The target is a TerB family tellurite resistance protein from Chitinophagales.

Target sequence: MKNKEIFWKELYQKLGHLFYAVAFADGTVKTAEMEKLKKTVKERWLKAEESHDEFGSNAAFQIITVFDWLAAEQISGDKAYDIFAGFFRKNREWVDAVMKENILQTAVDISLAFRGENKDEHAFMENLKMLLDRKS

Starting binder sequence: QLEEELEEMMAEFLREVEELKKNGDTDAAIELMLEMMALLLQMEFESDDPEGQEIYEKFYRRVRKLLVEFLRERNGGDDDEEEEEEEEEEQ

In silico complex, binder last:
Amino acid sequence: MKNKEIFWKELYQKLGHLFYAVAFADGTVKTAEMEKLKKTVKERWLKAEESHDEFGSNAAFQIITVFDWLAAEQISGDKAYDIFAGFFRKNREWVDAVMKENILQTAVDISLAFRGENKDEHAFMENLKMLLDRKS
Amino acid sequence: QLEEELEEMMAEFLREVEELKKNGDTDAAIELMLEMMALLLQMEFESDDPEGQEIYEKFYRRVRKLLVEFLRERNGGDDDEEEEEEEEEEQ
């Protein structure tokens, strides 16, 4: 909690964990999923980084690099989700409503692009919504 | 050229990683590798030159491989107990 720059860098790293968990929920992460993540980060998160300034020019790229390392290490999606959730619970007061919505919308986009409709997807996304909306 | 410049940067980067590993600063070593990967990815993203993009991607993959190897060493440096055992069948 030392300063904003440290928080934002850690947040982007933990978003890599979350989005990996979203992509991994059907048991595989493929090259096409990585390319979709790159496109989504370019479209949604690089502009957000520029509007915050405190991170310098490349903090949002760590969403991609962390995702990539988790895939290479074959970390389970459940473990990756728990790491994000633990971070978020300890730091939720740092994440405003606009950021929470952007996180959720990105996770929905990844889920729709990489997974068909199935019950595991709905349960996972409902758990994420509950985490983001919980006040304490 | 670009590749030569990146090799020089890589050599200096590797020396810093090794120094951190020697000092037991494993979290810092991981962070440095992730930051190098992010820098290379940004250079690829900002490049308009397909040849340059390919070179940045090549170096990105090299750092990624080093990161994976480092994480394996940290997790299994001394845990060769089952597979490394005495069953040496070089027959």

All structures and binding effects described here are computed predictions rather than measurements.

Trial 1 applies E31L+E35D+L41M to the starting binder, and predicted binding is essentially unchanged. Binder E31 forms a salt bridge with target K9 and a hydrogen bond to target Q13, whereas leucine only grazes Q13. Binder D35 keeps its position's bridge to K9 and adds hydrogen bonds to target Q62 and the E54 backbone, but sits near the like charge of target D53. Binder M41 covers target F61 and I64 as leucine does. Gains and losses may cancel, and the starting design remains the template, the running best on which swaps are made.

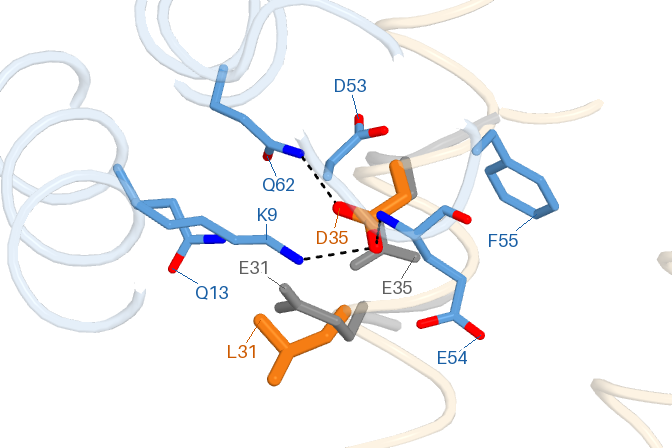
E35D+E31L beside target K9, Q13, D53, E54 and Q62, with old side chains gray, new ones orange and target residues blue. The close-ups each come from a single predicted structure, whose polar contacts are dashed; the text counts only contacts that most of the models share.

Trial 2, R64L+E87S, improves predicted binding. In binder helix 3, L64 gives up arginine's salt bridge to target D68 but still rests against that residue, and binder F45 gains contact with target K38. Binder loop position 87 has no lasting contact in either form, so R64L is the likelier cause, although the contacts do not explain why leucine would outdo a salt bridge. Both swaps enter the template.

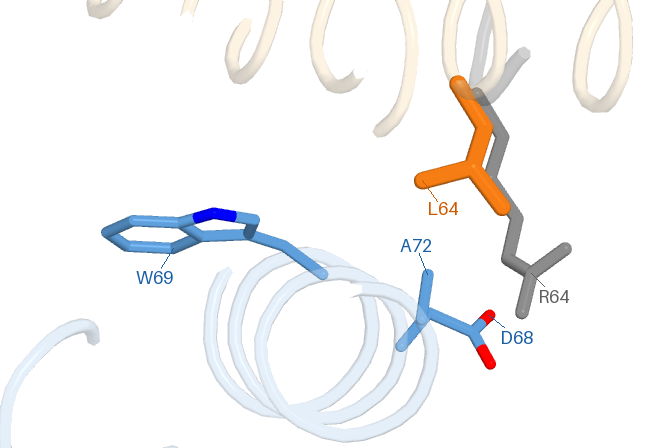
R64L with target D68, W69 and A72.

With E31S+L34Y+Y60D in trial 3, the design is far less likely to bind, by the model. In the template, binder E31 engages target K9 and Q13, binder L34 lies on target T65 and V66, and binder Y60 hydrogen-bonds to target D68. The variant cannot be placed reliably, so its contacts are unknown. Crowding by the new tyrosine and repulsion between the new aspartate and D68 are both plausible.

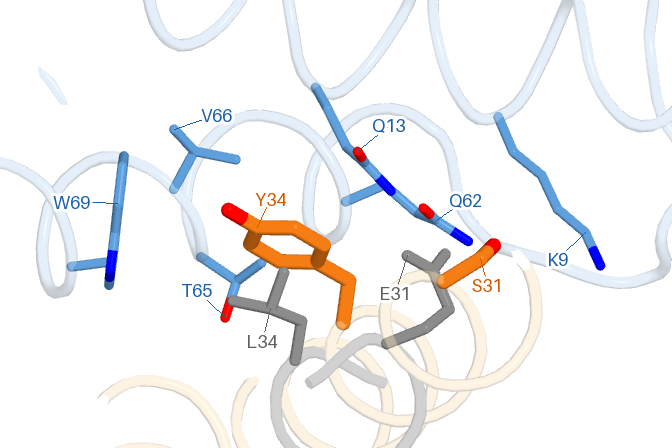
L34Y+E31S with target K9, Q13, T65 and V66.

Trial 4 introduces E35W+L64N, and computed binding goes down sharply. In binder helix 2, W35 touches target K9 but cannot replace glutamate's salt bridge. Binder N64 loses leucine's contact with target D68 and only brushes target W69 and A72, while binder Y60 also loses its packing against D68. Either site could account for the drop.

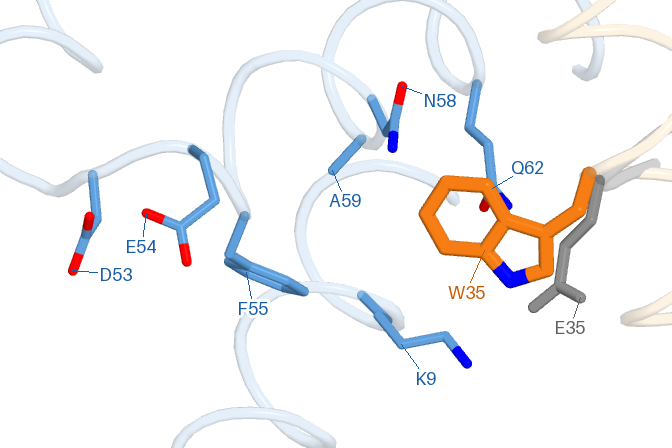
E35W with target K9, D53, E54, F55 and Q62.

In trial 5, E35Y+M37Q ranks far worse than the template. Binder Q37 retains methionine's contact with target T65, but binder Y35 trades the salt bridge to target K9 for a glancing contact with target Q62. Together with trial 4, this suggests that a large aromatic ring suits this polar site poorly.

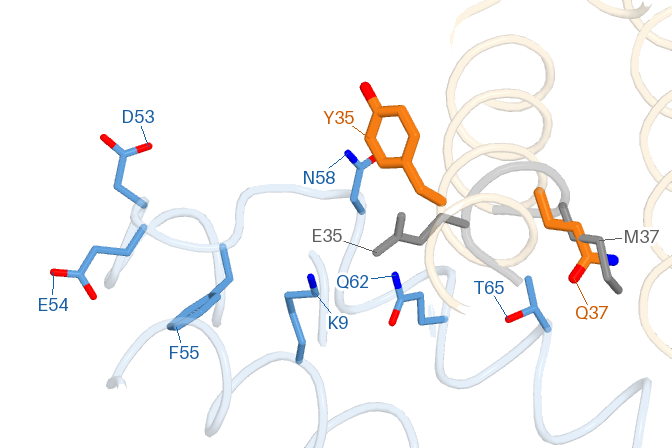
E35Y+M37Q with target K9, Q62 and T65.

Trial 6, L39P+L71F, leaves computed binding about level. Binder P39 retains little of leucine's contact with target S57, while binder F71 spans target W69 and E73 where leucine meets only W69. Binder I30 and L34 also reach W69. The extra packing may offset proline's usual cost within a helix, and neither swap is kept.

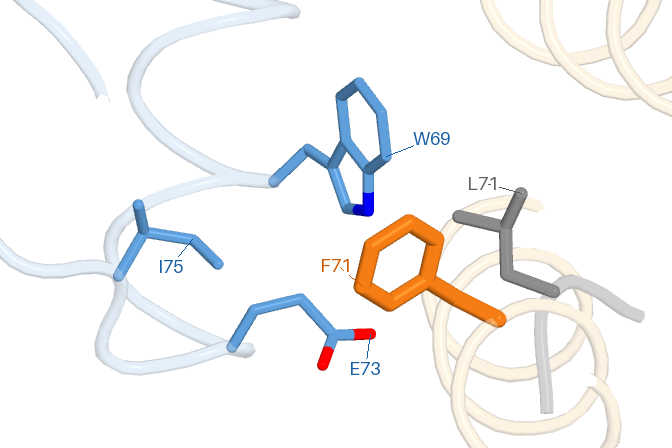
L71F with target W69, E73 and I75.

Trial 7 combines Q42E+F45Y+Y60F, and predicted binding is greatly reduced. Binder E42 preserves glutamine's contacts with target S57, F61 and the N58 backbone, but adds a charge. Binder Y45 stays on target F61 and exchanges target K38 and K42 for L46. Lacking a hydroxyl, binder F60 loses the hydrogen bond to target D68, and it also leaves target T65. That lost bond is a plausible cause, though it is not tested alone.

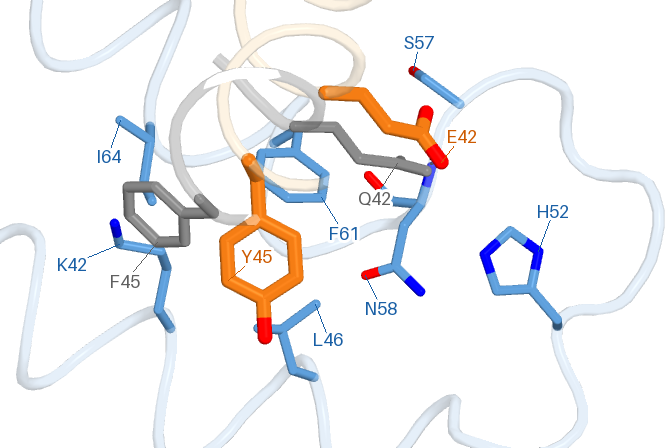
F45Y+Q42E with target K42, L46, S57, N58 and F61.

F45V+L64I, in trial 8, makes the design less likely to bind, by the model. The smaller binder V45 keeps target K42 and F61 but no longer reaches target K38. Binder I64 only skims target D68 and A72, where leucine sits against D68. Thinner packing at both sites may explain the decline.

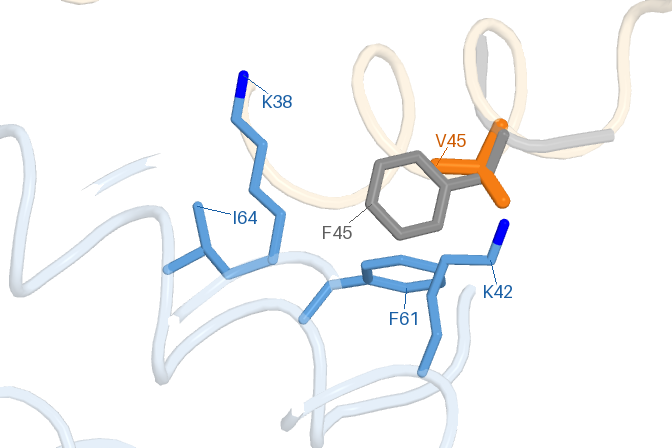
F45V with target K38, K42, F61 and I64.

For L32V+F45W+L67Y in trial 9, computed binding goes down steeply. Binder position 32 has no stable contact before or after, binder W45 exchanges target K38 for L46, and binder Y67 stays on target W69. The binder shifts, however, and its E31 loses the hydrogen bond to target Q13. The larger rings may not fit the original arrangement.

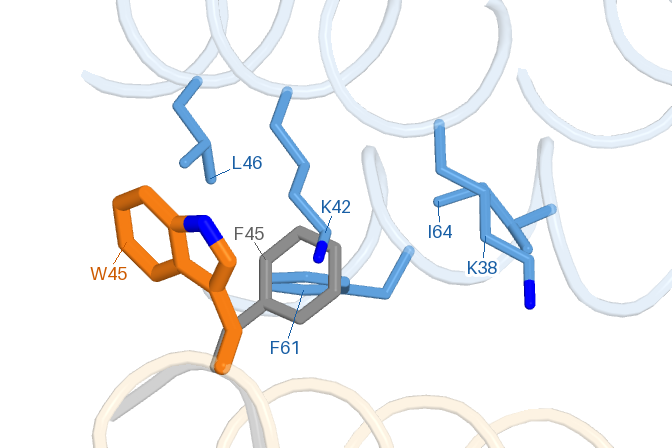
F45W with target K38, K42, L46 and F61.

Trial 10 tests M36G+L64G, which ranks worse. Binder position 36 has no steady partner in either form, while binder G64 has no side chain to lay against target D68. Glycine also tends to destabilize helices, so the cost may involve both folding and packing.

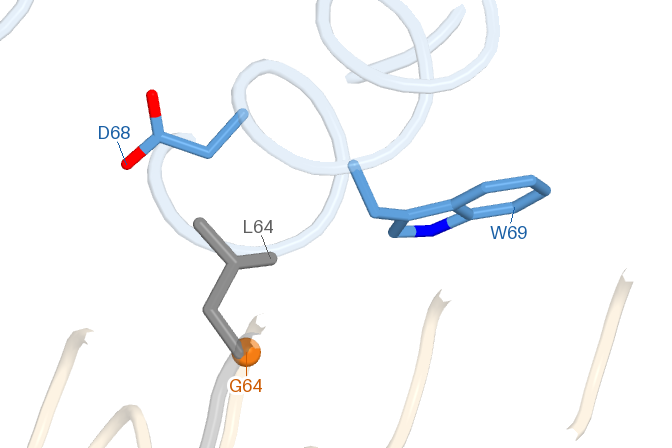
L64G with target D68 and W69.

Trial 11 introduces F45Y+L71T, and computed binding goes up. Binder Y45 keeps target K42 and F61 and meets target L46 in place of K38. Binder T71 preserves leucine's contact with target W69, and its hydroxyl adds a hydrogen bond to target E73. Binder I30 and L34 also settle against W69, and the L34 backbone bonds to target Q62. Side chains that combine packing with polarity may suit these partly charged patches, but the credit cannot be divided, and F45Y also appears in the much poorer trial 7. Both swaps join the template.

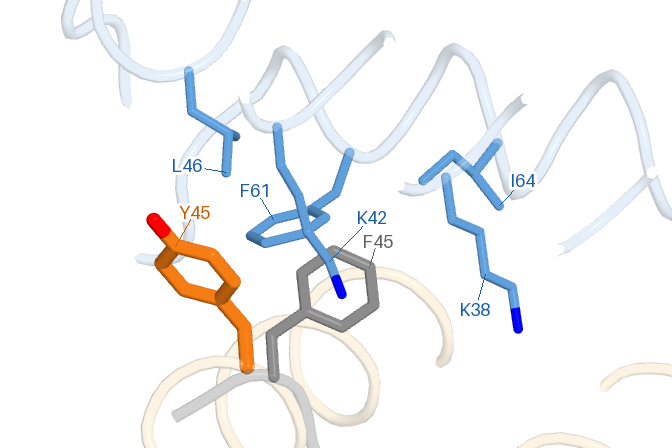
F45Y with target K38, K42, L46 and F61.

In trial 12, D78G+E88N leaves predicted binding effectively unchanged. Both are binder loop positions without sustained target contact before or after, which probably explains the indifference. The template stays as it is.

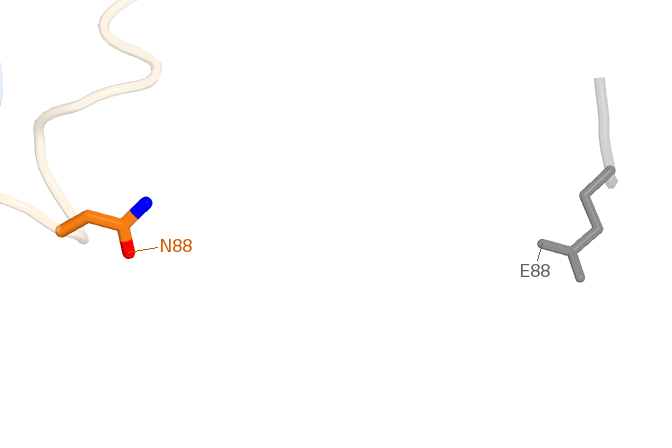
E88N, with the old binder overlaid on the new pose and no target residue near enough to draw.

Trial 13, E84F+E88N, ranks about level with the template. Neither binder loop position holds on to the target in either form, so even an added aromatic ring appears to find no stable partner. These swaps are not carried forward.

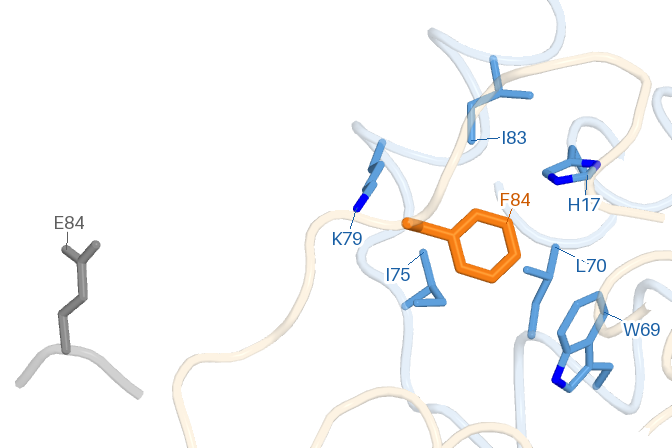
E84F with target H17, W69, L70 and I75, the old binder overlaid on the new pose.

With L32F+L64Y in trial 14, predicted binding is strongly reduced. Binder L32 contacts target F55 in the current template, and phenylalanine loses that contact. Binder Y64 keeps target D68 but not W69. The binder moves, breaking the salt bridge between its E35 and target K9 and the packing of its Y60 against D68. Added bulk at either position may force this rearrangement.

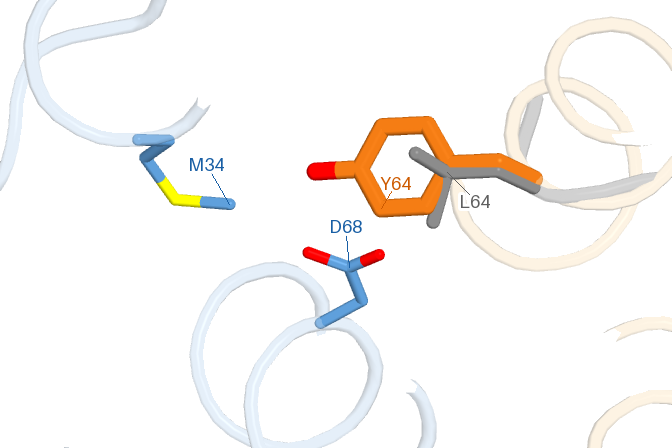
L64Y with target M34 and D68, the old binder overlaid on the new pose.

Trial 15 applies Q42R+Y60N, and the design is much less likely to bind, by the model. Binder R42 touches target N58 and F61 but lacks glutamine's hydrogen bond to the N58 backbone. Binder N60 loses target D68, probably because it is too short. The binder repositions, and its L34 leaves target T65 and V66. As in trials 3 and 7, replacing binder Y60 accompanies a large decline.

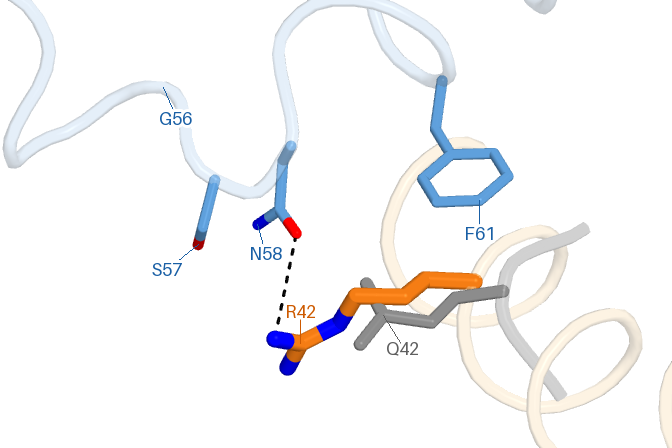
Q42R with target G56, S57, N58 and F61.

In trial 16, L34R+L64I reduces predicted binding. Binder L34 nestles among target T65, V66 and W69, of which arginine retains only W69, suggesting that a charge suits this largely nonpolar patch poorly. Binder I64 keeps target D68 but loses W69. Binder I30 also parts from W69, and binder E31 loses its hydrogen bond to target Q13.

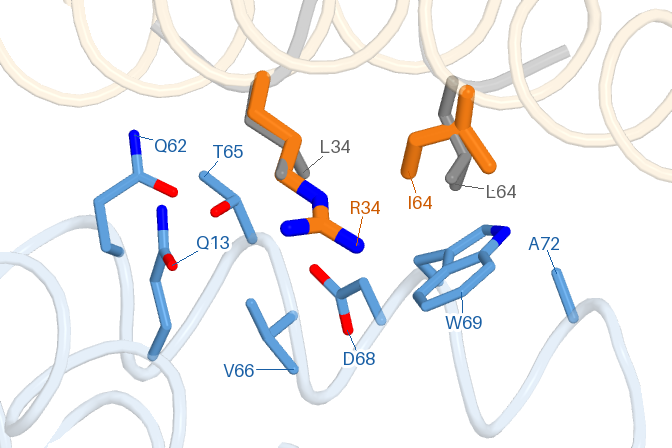
L34R+L64I with target T65, V66, D68 and W69.

Trial 17, A38V+Y45R+L64E, ranks far worse. Binder V38 makes fuller contact than alanine with target F61, Q62 and T65, and binder R45 loses target K42 but gains a salt bridge to target E50. Binder E64, however, places a negative charge beside target D68, and the binder shifts. Repulsion there, or crowding by valine, may outweigh the new contacts.

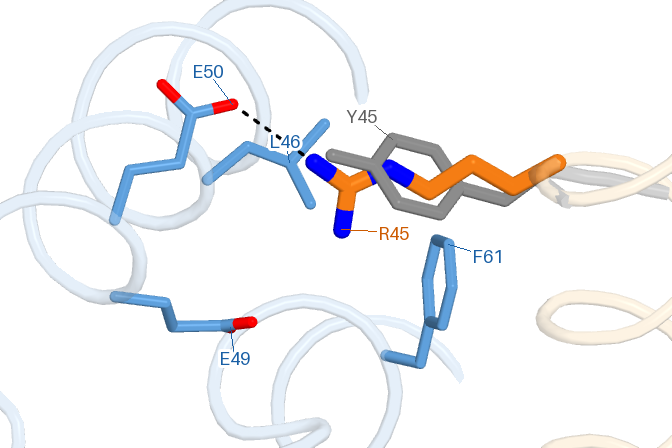
Y45R with target L46, E49, E50 and F61, the old binder overlaid on the new pose.

Trial 18 combines E35N+F70H+E88N, and predicted binding is improved. Binder E35 forms a salt bridge with target K9 but lies near the like charge of target E54. Neutral N35 instead hydrogen-bonds to target K9, E54 and Q62 while staying against F55. The backbone bond from binder L34 to Q62 is lost, so it appears dispensable. Binder positions 70 and 88 have no lasting contacts, which points to E35N without isolating it. An amide plausibly fits this site of mixed charge without the repulsion that glutamate and aspartate face or the bulk of an aromatic ring. All three swaps are kept.

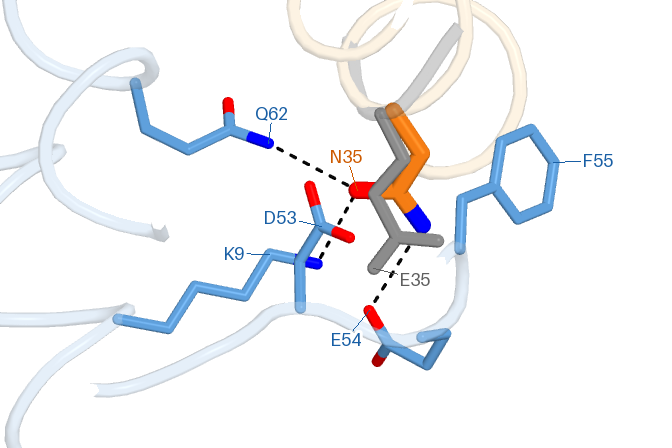
E35N with target K9, D53, E54, F55 and Q62.

The best design is that of trial 18, carrying E35N+F45Y+R64L+F70H+L71T+E87S+E88N. It ranks far better than the starting binder, and its interface is predicted with confidence.

Final binder sequence: QLEEELEEMMAEFLREVEELKKNGDTDAAIELMLNMMALLLQMEYESDDPEGQEIYEKFYRRVLKLLVEHTRERNGGDDDEEEEEESNEEQ

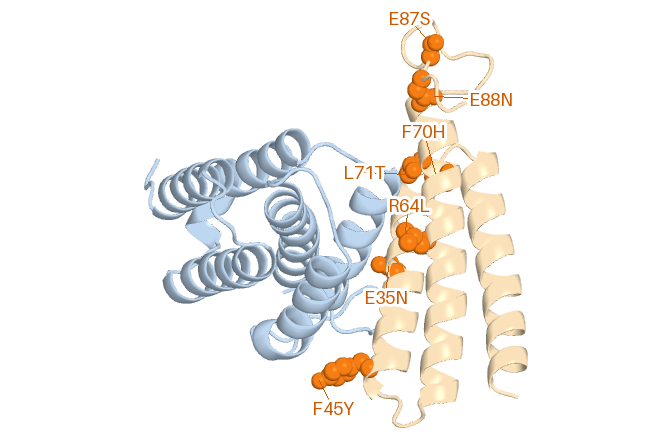
The whole final complex, with the target pale blue, the binder pale orange and side chains that differ from the start as orange spheres.

For this target, the predictions favor a binder whose helices 2 and 3 combine closely fitted nonpolar side chains with neutral hydrogen-bonding ones, although every trial combines swaps and each positional preference is therefore an inference. Leucine is favored at binder position 34, over target T65, V66 and W69, and at binder position 64, against target D68 and W69. Binder I30 and L67 add to the packing around W69, binder L32, M36 and L39 gather at target F55, and binder M37 and L41 cover target T65, F61 and I64.

Among polar binder residues, the predictions favor a small amide at 35 for target K9, E54 and Q62, glutamine at 42 for the target N58 backbone, tyrosine at 60 for target D68, and threonine at 71 for target E73. Tyrosine at binder position 45 supplies a suitably sized ring for target K42, L46 and F61. Binder E31 pairs with target K9 and Q13, though it seems replaceable in some combinations.

The predictions argue against binder aromatics at 34 or 35, arginine at 34, loss of Y60, and valine, tryptophan or arginine at 45. They also disfavor every tested replacement of binder L64, including an acid beside target D68. Swaps confined to the binder's acidic tail make little difference to predicted binding.